A minibinder against a Microbacterium DUF3846 domain

A phenylalanine on a target helix marks this site, with other hydrophobic side chains beside it and several arginines nearby. The target is a DUF3846 domain-containing protein from Microbacterium, possibly one domain of it, and the binder is an 87-residue helical design.

Target sequence: MVQGIIIPADNTAPLRAAILDSLEDYQRAVGGWIEAVDIPDLGVTIYVNEEGLIRDLPFNRRATFLWRFHVPQARDARLVGDIVVVGLADDDGENTELPEDLR

Starting binder: MVNKKKLRKLKKKMRFLAKYFKKSNLDEAEELLEKAQEIYKELLEELNKYKPDILKNLDVYAEAFEIVHDGKQEIKKEVERRRRRRR

Folding the sequences together gives this model.
Amino acid sequence: MVQGIIIPADNTAPLRAAILDSLEDYQRAVGGWIEAVDIPDLGVTIYVNEEGLIRDLPFNRRATFLWRFHVPQARDARLVGDIVVVGLADDDGENTELPEDLR
Amino acid sequence: MVNKKKLRKLKKKMRFLAKYFKKSNLDEAEELLEKAQEIYKELLEELNKYKPDILKNLDVYAEAFEIVHDGKQEIKKEVERRRRRRR
């Protein structure tokens, strides 16, 4: 189980701390099946609803900023829906806690 | 620590360029694109100074980035469109 955060797509909603133990916890947080987006320069992985664009989920300005700012190749990217942020996977492929300097 | 005054200044500069750009000719638009790119570079430099605070100030950073980035891209795409129609 790891500590992460949820970034709601609703910009008026604050970031929320989250404890993520099972796949179901991630799926519940994003509202469906997940897709991973790594941001190595920030030391994190973002989990997003893999069908978010098909389901017309709301634009997530804060998550999209994090991706575009740290990954210049993603300048046209759009992240939608609520998202989960955790640390990059370790050498064994396990998710890690959100980096301490970001908390 | 985040420099909110600097971010407001950069947002205002980009908004001003976008307004003037709508009334510009191609030569003026090319110059405005250069200025928009300079504003964007300055924004990136400012945001990189305080990287560890990025989640603590996410709303402020995301808003400033959106305004400046989207303004620059809007100007860039229109300049490219005008260049193609100049023939």
């Amino acid at each position: 189980m790891v500590q992460g955060i949820i970034i709601p797509a609703d910009n008026t909603a604050p970031l929320r701390a989250a404890i993520l133990d099972s796949l179901e916890d991630y799926q519940r947080a994003v509202g469906g099946w997940i897709e991973a987006v790594d941001i190595p320069d920030l030391g994190v992985t973002i989990y997003v609803n893999e069908e978010g664009l098909i389901r017309d989920l709301p634009f997530n300005r804060r998550a999209t900023f994090l991706w575009r700012f740290h990954v210049p190749q993603a300048r046209d990217a759009r992240l939608v829906g609520d998202i989960v942020v955790v640390g990059l996977a370790d050498d064994d492929g396990e998710n890690t806690e959100l980096p301490e300097d970001l908390r | 620590m985040v420099n909110k005054k600097k971010l407001r200044k950069l947002k205002k500069k980009m908004r001003f360029l976008a307004k003037y750009f709508k009334k510009s000719n191609l030569d003026e638009a090319e110059e405005l694109l250069e200025k928009a790119q300079e504003i964007y570079k300055e924004l990136l430099e400012e945001l990189n100074k305080y990287k560890p605070d990025i989640l603590k100030n996410l709303d402020v950073y995301a808003e400033a980035f959106e305004i400046v980035h989207d303004g620059k891209q809007e100007i860039k795409k229109e300049v490219e469109r005008r260049r193609r129609r100049r023939r």

That phenylalanine is target Phe65, which faces the binder's second and third helices. All structures and outcomes here are computed predictions, and none comes from an assay. Each round is built on and compared with the reference, the best design so far. Changes are always in the binder, and target residues are marked as such.

Round 1. The changes are Ile54→Met and Glu63→Ile, both in helix 3. The predicted outcome for binding is about the same. Met54 keeps isoleucine's contacts with target Phe65, Leu66 and Phe69 and reaches His70, while Ile63 rests more fully against target Arg61. The added contact brings no clear benefit, and the starting design remains the reference.

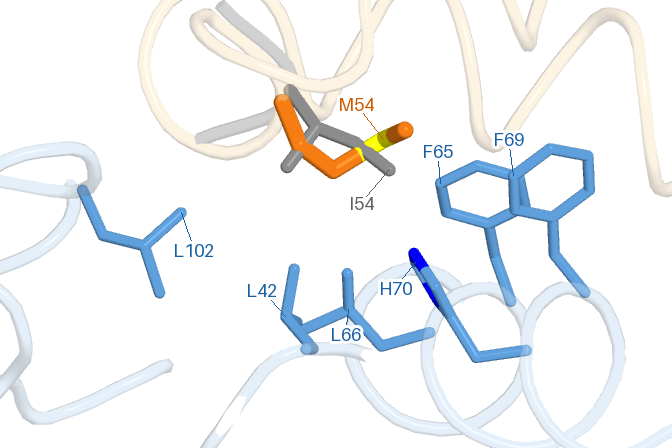
Ile54→Met near target Phe65, Leu66, Phe69 and His70, with the old side chain gray, the new one orange and target residues blue. Only one of the repeated predictions is pictured each time, with dashes for its possible hydrogen bonds; only those that persist from model to model count as bonds in the text.

Round 2. Tyr61→Met with Phe65→Tyr, in helix 3, is predicted to be strongly favorable for binding. Met61 takes over the contact with target Phe65, and its flexible chain may fit that ring better. Tyr65 keeps target Phe65 and Arg68 but leaves Phe69. Binder Lys51 now meets target Phe69, and binder Gln73 hydrogen-bonds to target Asp76. Both changes enter the reference.

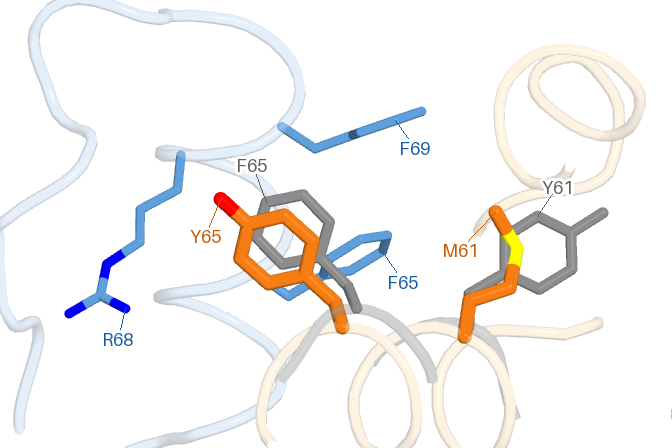
Phe65→Tyr and Tyr61→Met beside target Phe65, Arg68 and Phe69.

Round 3. Following Tyr65→Phe and Gln73→Met, the binder is expected to bind about as tightly as the reference, which stays. Phe65 regains target Phe69 and binder Asp70 pairs with target Arg68, while Met73 gives up the hydrogen bond to target Asp76. Either ring seems acceptable at 65, which hints that Met61 matters more in round 2.

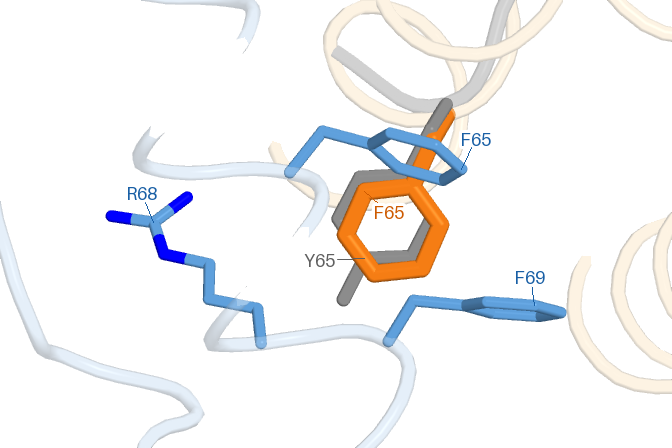
Tyr65→Phe beside target Phe65, Arg68 and Phe69.

Round 4. In the Tyr40→Gln, Leu55→Tyr and Glu63→Asp variant, the modelled interaction is greatly weakened. Leu55, in helix 3, sits among target Ile5, Leu66 and Leu102; tyrosine loses Leu66 and may be too bulky for this hydrophobic patch. Gln40, in helix 2, drops a faint contact with target Arg75. A new salt bridge from Asp63 to target Arg61 does not rescue the variant.

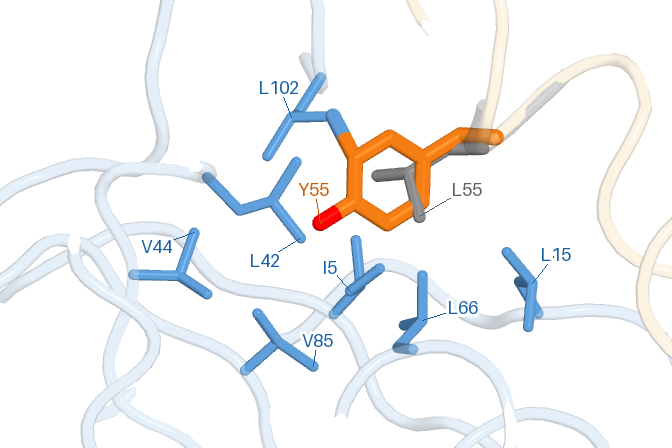
Leu55→Tyr among target Ile5, Leu15, Leu66 and Leu102.

Round 5. According to the model, combining Ile54→Leu, Met61→Pro and Tyr65→Phe sharply decreases binding. Leu54 loses target Leu66, while Phe65 regains target Phe69. Pro61 still touches target Phe65, but proline lacks the backbone hydrogen a helix needs, making distortion of helix 3 a plausible cause.

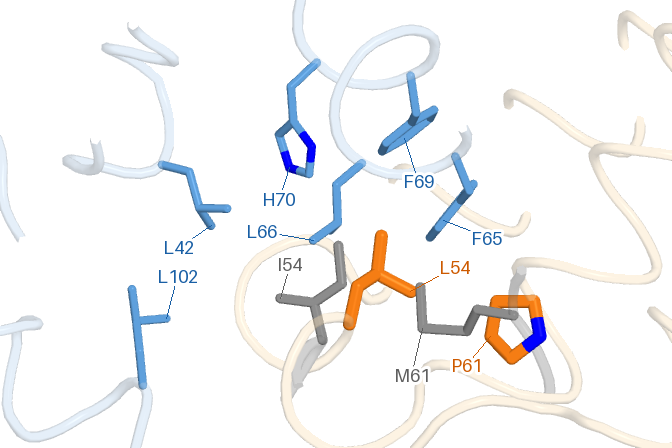
Ile54→Leu and Met61→Pro near target Phe65, Leu66 and Phe69.

Round 6. The changes are Leu44→Tyr in helix 2 and Met61→Phe. The predicted outcome is a decline in binding. Tyr44 still meets target Phe69 and Phe61 still meets target Phe65, but binder Asn48 and Lys51 lose target Phe69. Despite new contacts with target Arg68, the larger rings may crowd the fit.

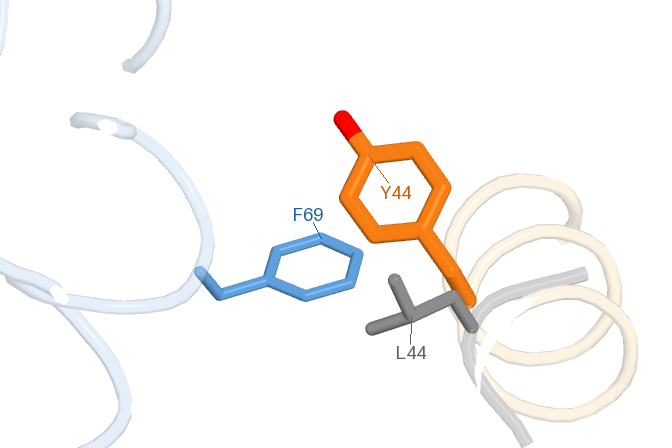
Leu44→Tyr beside target Phe69.

Round 7. Together, Leu47→Met, Ile54→Val and Asp59→Glu are predicted to be unfavorable for binding. Met47, in helix 2, keeps both target phenylalanines, but Val54 trades target Phe69 for His70. The longer Glu59 shifts its salt bridge from target Arg62 to Arg61, and binder Leu55 loses target Ile5. Even these conservative changes appear to unsettle helix 3.

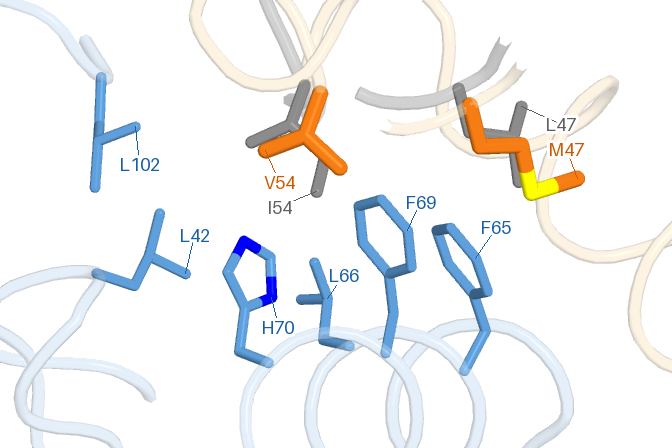
Ile54→Val and Leu47→Met near target Phe65, Leu66, Phe69 and His70.

Round 8. Following Leu58→Ile, Ala62→Ser, Ala64→Ser and Gln73→Met, all in helix 3, the binder is expected to bind more tightly. Ile58 retains target Leu15, Arg62, Phe65 and Leu66. Ser62 keeps alanine's contacts and adds a hydrogen bond to target Arg61, as the binder's Glu66 loses its salt bridge there. Ser64 makes no lasting contact, and Met73 only grazes target Asp76. The small hydroxyl at 62 may help, but it is not tested alone. All four enter the reference.

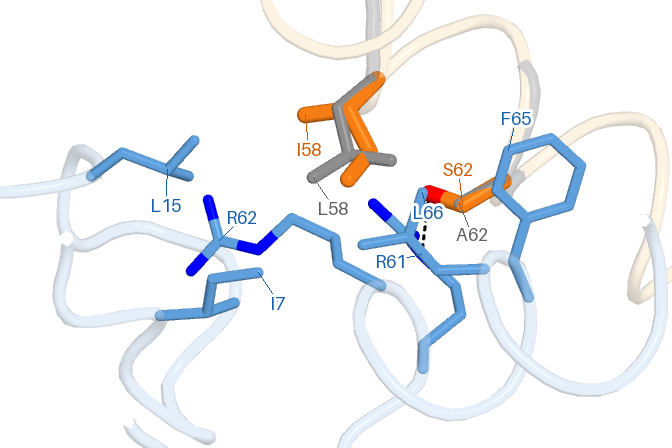
Leu58→Ile and Ala62→Ser near target Leu15, Arg61, Arg62 and Phe65.

Round 9. In the Asn48→Asp and Glu63→Arg variant, the modelled interaction is weakened. Position 48, in helix 2, only brushes target Phe69 either way. Arg63 largely withdraws from target Arg61, and binder Lys76 comes close to target Arg75. Repulsion between positive charges is a reasonable explanation.

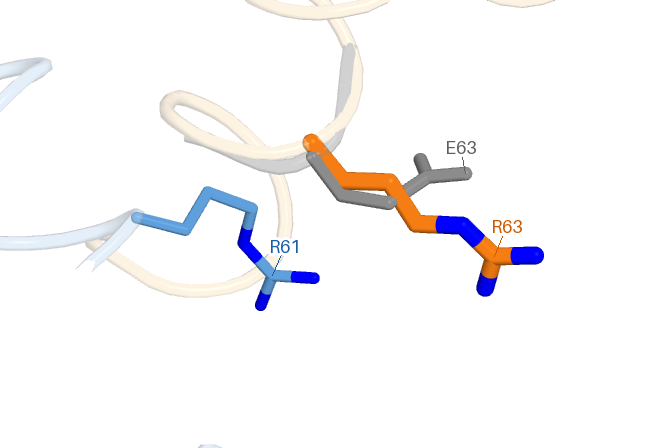
Glu63→Arg beside target Arg61.

Round 10. According to the model, combining Phe16→Lys, Leu44→Val and Arg87→Gln increases binding. Positions 16, in helix 1, and 87, at the tail, stay clear of the target. Val44 has less contact with target Phe69 than leucine, and that ring gains binder Tyr65 while losing binder Ile54. The contacts do not explain the gain. All three enter the reference.

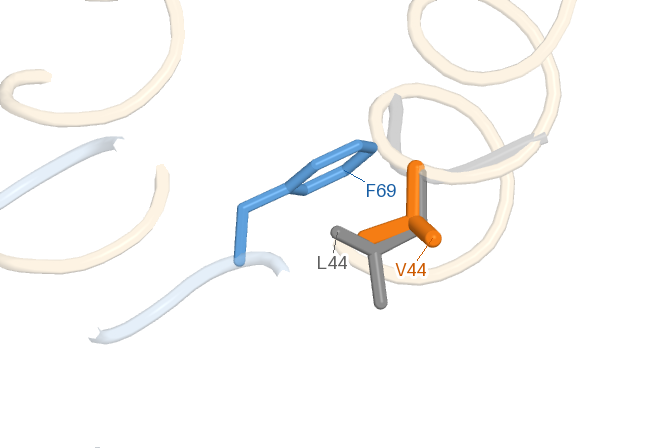
Leu44→Val beside target Phe69.

Round 11. The changes are Lys9→Arg, Tyr40→His, Pro52→Ser and His69→Asn. The predicted outcome is a decline in binding. His40 loses tyrosine's hydrogen bond to target Arg75. In helix 3, Asn69 gives up histidine's hydrogen bonds to target Arg68 and the Arg75 backbone. Position 9 and loop position 52 have little or no contact, so the lost polar bonds are the likelier cause.

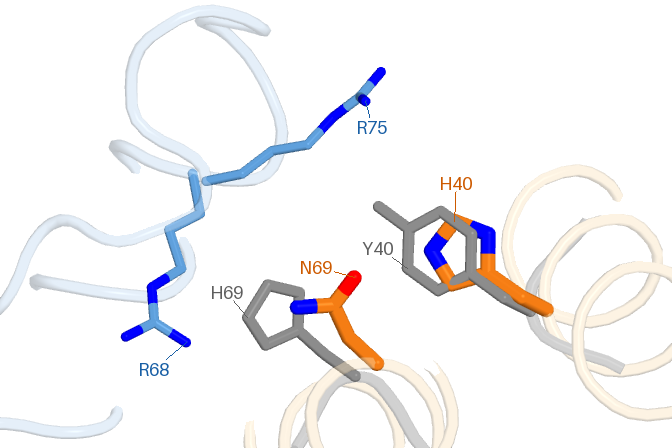
His69→Asn and Tyr40→His near target Arg68 and Arg75.

Round 12. Together, Val44→Ala, Leu47→Phe, Asn48→Gly and Ile54→Tyr are predicted to be strongly unfavorable for binding. Ala44 meets target Phe69, Phe47 adds target Phe65, and Gly48 loses contact. Tyr54 leaves target Phe65 and reaches Leu42, Phe69 and His70, hydrogen-bonding to the last. Binder His69 loses its bond to target Arg68. The rings may displace the binder, and glycine may loosen helix 2.

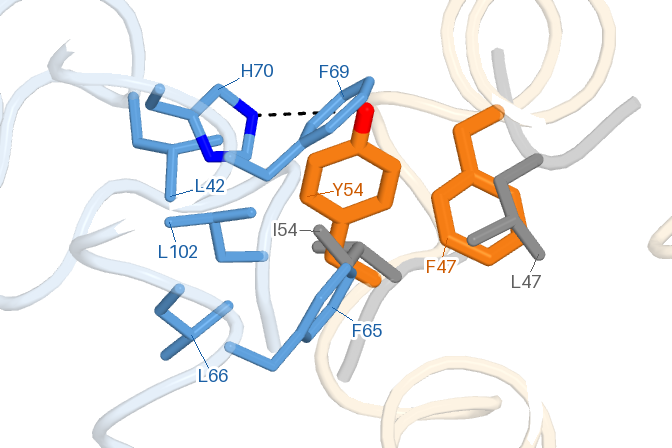
Ile54→Tyr and Leu47→Phe near target Leu42, Phe65, Phe69 and His70.

Round 13. Following Lys51→Leu, Glu66→Gly and His69→Asn, the binder is expected to bind less tightly. Leu51 preserves the helix 2 contact with target Phe69. Gly66 loses target Arg61 and may destabilize helix 3. Asn69 keeps the bond to the target's Arg75 backbone but, as in round 11, fails to hold Arg68.

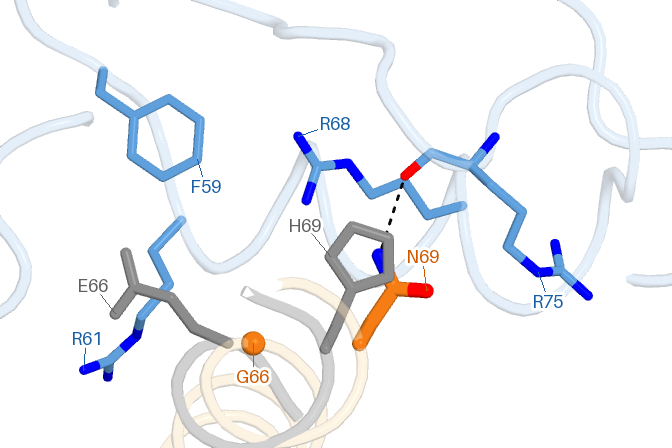
His69→Asn and Glu66→Gly near target Arg61, Arg68 and Arg75.

Round 14. In the Asn48→Ser, Ile54→Ala and Ser62→Ala variant, the modelled interaction is greatly weakened. Ser48 remains marginal. Ala54 loses target Phe65 and scarcely reaches Leu66, and Ala62 cannot hydrogen-bond to target Arg61. Earlier references accommodate alanine at 62, so lost hydrophobic bulk at 54 is the stronger suspect.

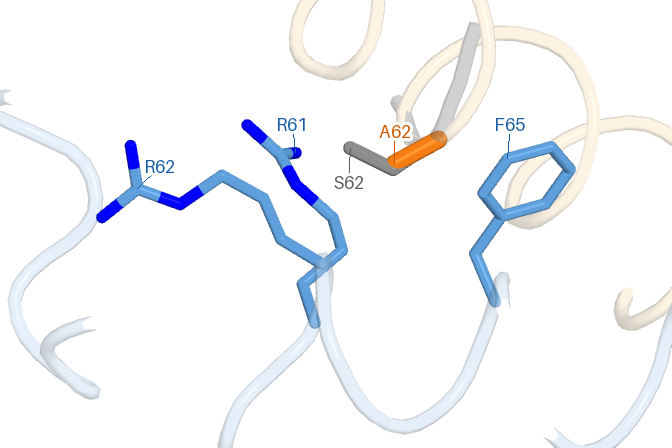
Ser62→Ala beside target Arg61, Arg62 and Phe65.

Round 15. According to the model, combining Tyr40→Phe, Lys51→Glu, Tyr65→His and Glu66→Pro sharply decreases binding. The binder cannot be placed reliably, so its new contacts are unknown. The original residues touch target Arg75, Phe69, Phe65 and Arg61, among others. Proline within helix 3 is one possible culprit.

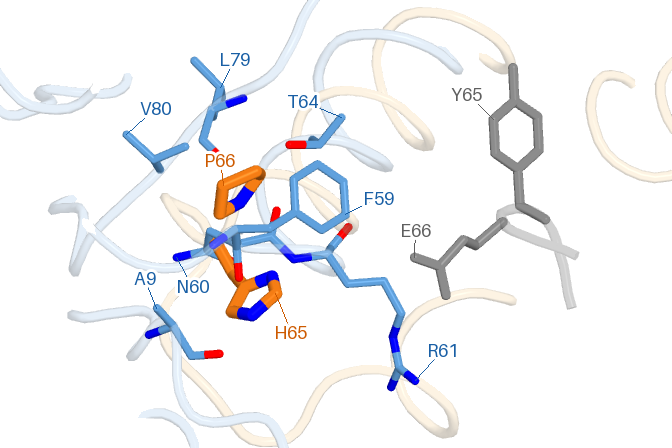
Tyr65→His and Glu66→Pro, laid onto the earlier design's pose, near target Phe59, Arg61 and Thr64.

Round 16. The changes are Ile54→Glu, Ile58→Asn and Glu66→Arg. The predicted outcome is a steep decline in binding, again without a dependable placement. Both isoleucines cover target Phe65 and Leu66 in the reference, and burying polar groups there would probably be costly. Arg66 would also bring a positive charge toward target Arg61.

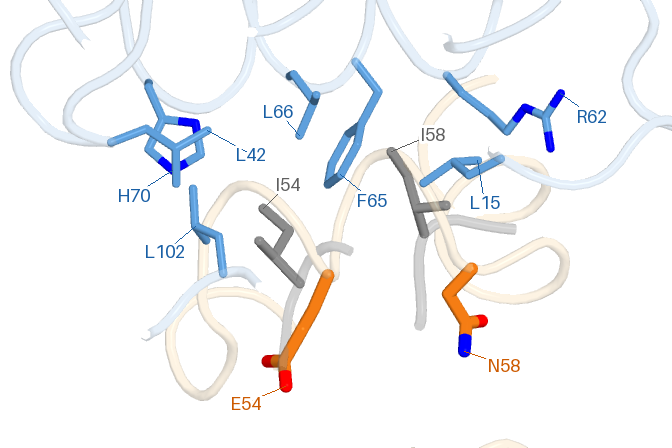
Ile58→Asn and Ile54→Glu, laid onto the earlier design's pose, near target Leu15, Phe65 and Leu66.

Round 17. Together, Tyr40→Phe, Ile54→Lys and Leu55→Tyr are predicted to be strongly unfavorable for binding. Phe40 lacks the hydroxyl that bonds to target Arg75. Lys54 leaves target Phe65 and Leu66 for Phe69 and His70, perhaps to keep its charge exposed. Tyr55 keeps all of leucine's partners, so contacts alone reveal no penalty there.

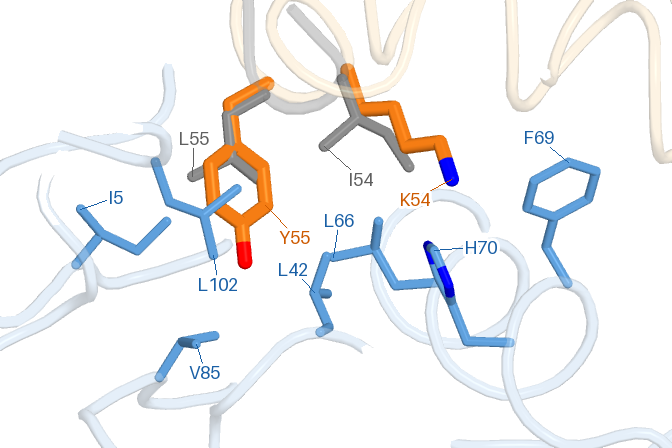
Leu55→Tyr and Ile54→Lys near target Ile5, Leu66, Phe69 and Leu102.

Round 18. Following Leu47→Phe, Leu55→Tyr and Glu66→Met, the binder is expected to bind far less tightly. Phe47 keeps target Phe69, and Met66 spreads from target Arg61 to Phe59 and Thr64. Tyr55 trades target Leu66 for Arg103, while binder Ile58 loses target Leu15. Every Tyr55 variant fares much worse, suggesting a poor fit, although each carries other changes.

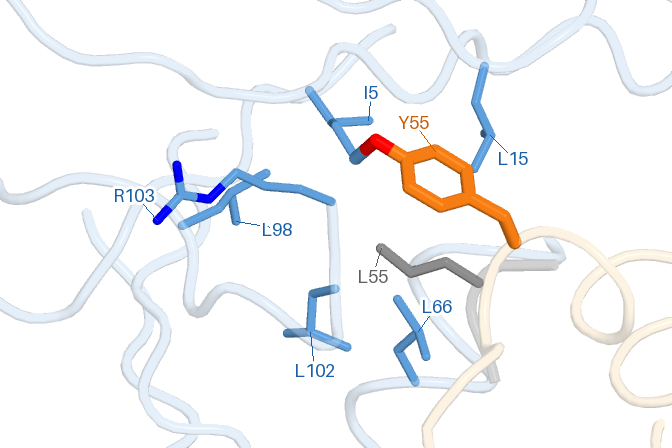
Leu55→Tyr among target Ile5, Leu15, Leu66, Leu102 and Arg103.

Round 19. In the Val44→Phe, Leu47→Val and Ser62→Met variant, the modelled interaction is greatly weakened. Phe44 and Val47 both meet target Phe69. Met62 keeps serine's neighbors but loses the hydrogen bond to target Arg61. Binder Asp59 loses its salt bridge to target Arg62, and binder Leu55 leaves target Ile5, suggesting that added bulk pushes helix 3 out of position.

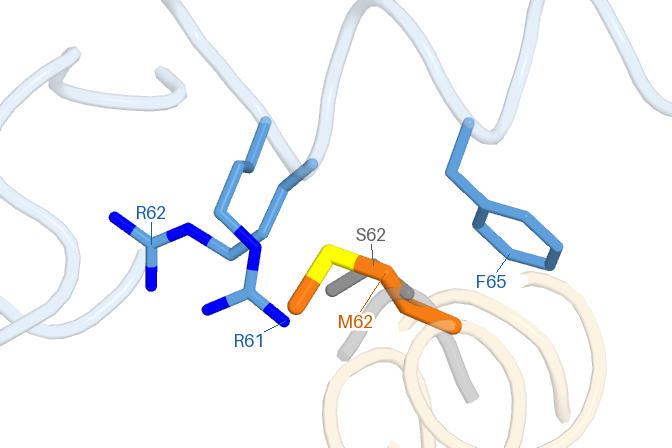
Ser62→Met beside target Arg61, Arg62 and Phe65.

The best design is the reference from round 10, carrying the changes of rounds 2, 8 and 10. It is predicted to bind far better than the start, with a confidently modelled interface.

Final binder: MVNKKKLRKLKKKMRKLAKYFKKSNLDEAEELLEKAQEIYKELVEELNKYKPDILKNIDVMSESYEIVHDGKMEIKKEVERRRRRRQ

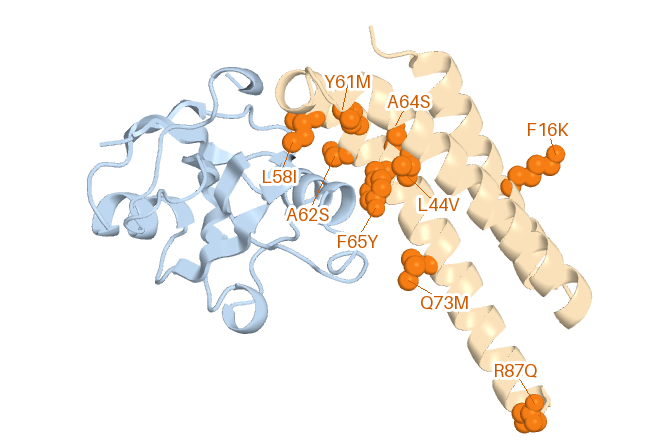
The final complex, with the target pale blue, the binder pale orange and side chains that differ from the start as orange spheres.

The predictions favor a mostly aliphatic face on helix 3, covering target Phe65, Leu66 and their hydrophobic neighbors. That means isoleucine or methionine at binder 54, leucine at 55, isoleucine or leucine at 58 and methionine at 61, followed by tyrosine or phenylalanine at 65. From helix 2, binder Leu47 and Lys51 cover target Phe69, and valine suffices at 44.

Around this core, the predictions favor partners for the target's arginines: binder Asp59 for Arg62, a small Ser62 and Glu66 for Arg61, His69 and Asp70 for Arg68, and Tyr40 for Arg75. They disfavor proline or glycine in the contacting helices, charged, polar or undersized residues at 54 and 58, large rings at 44, 47, 54 and 55, bulk at 62, and positive charge facing target Arg61. Every round combines changes, so these preferences are inferred from patterns rather than established for single residues.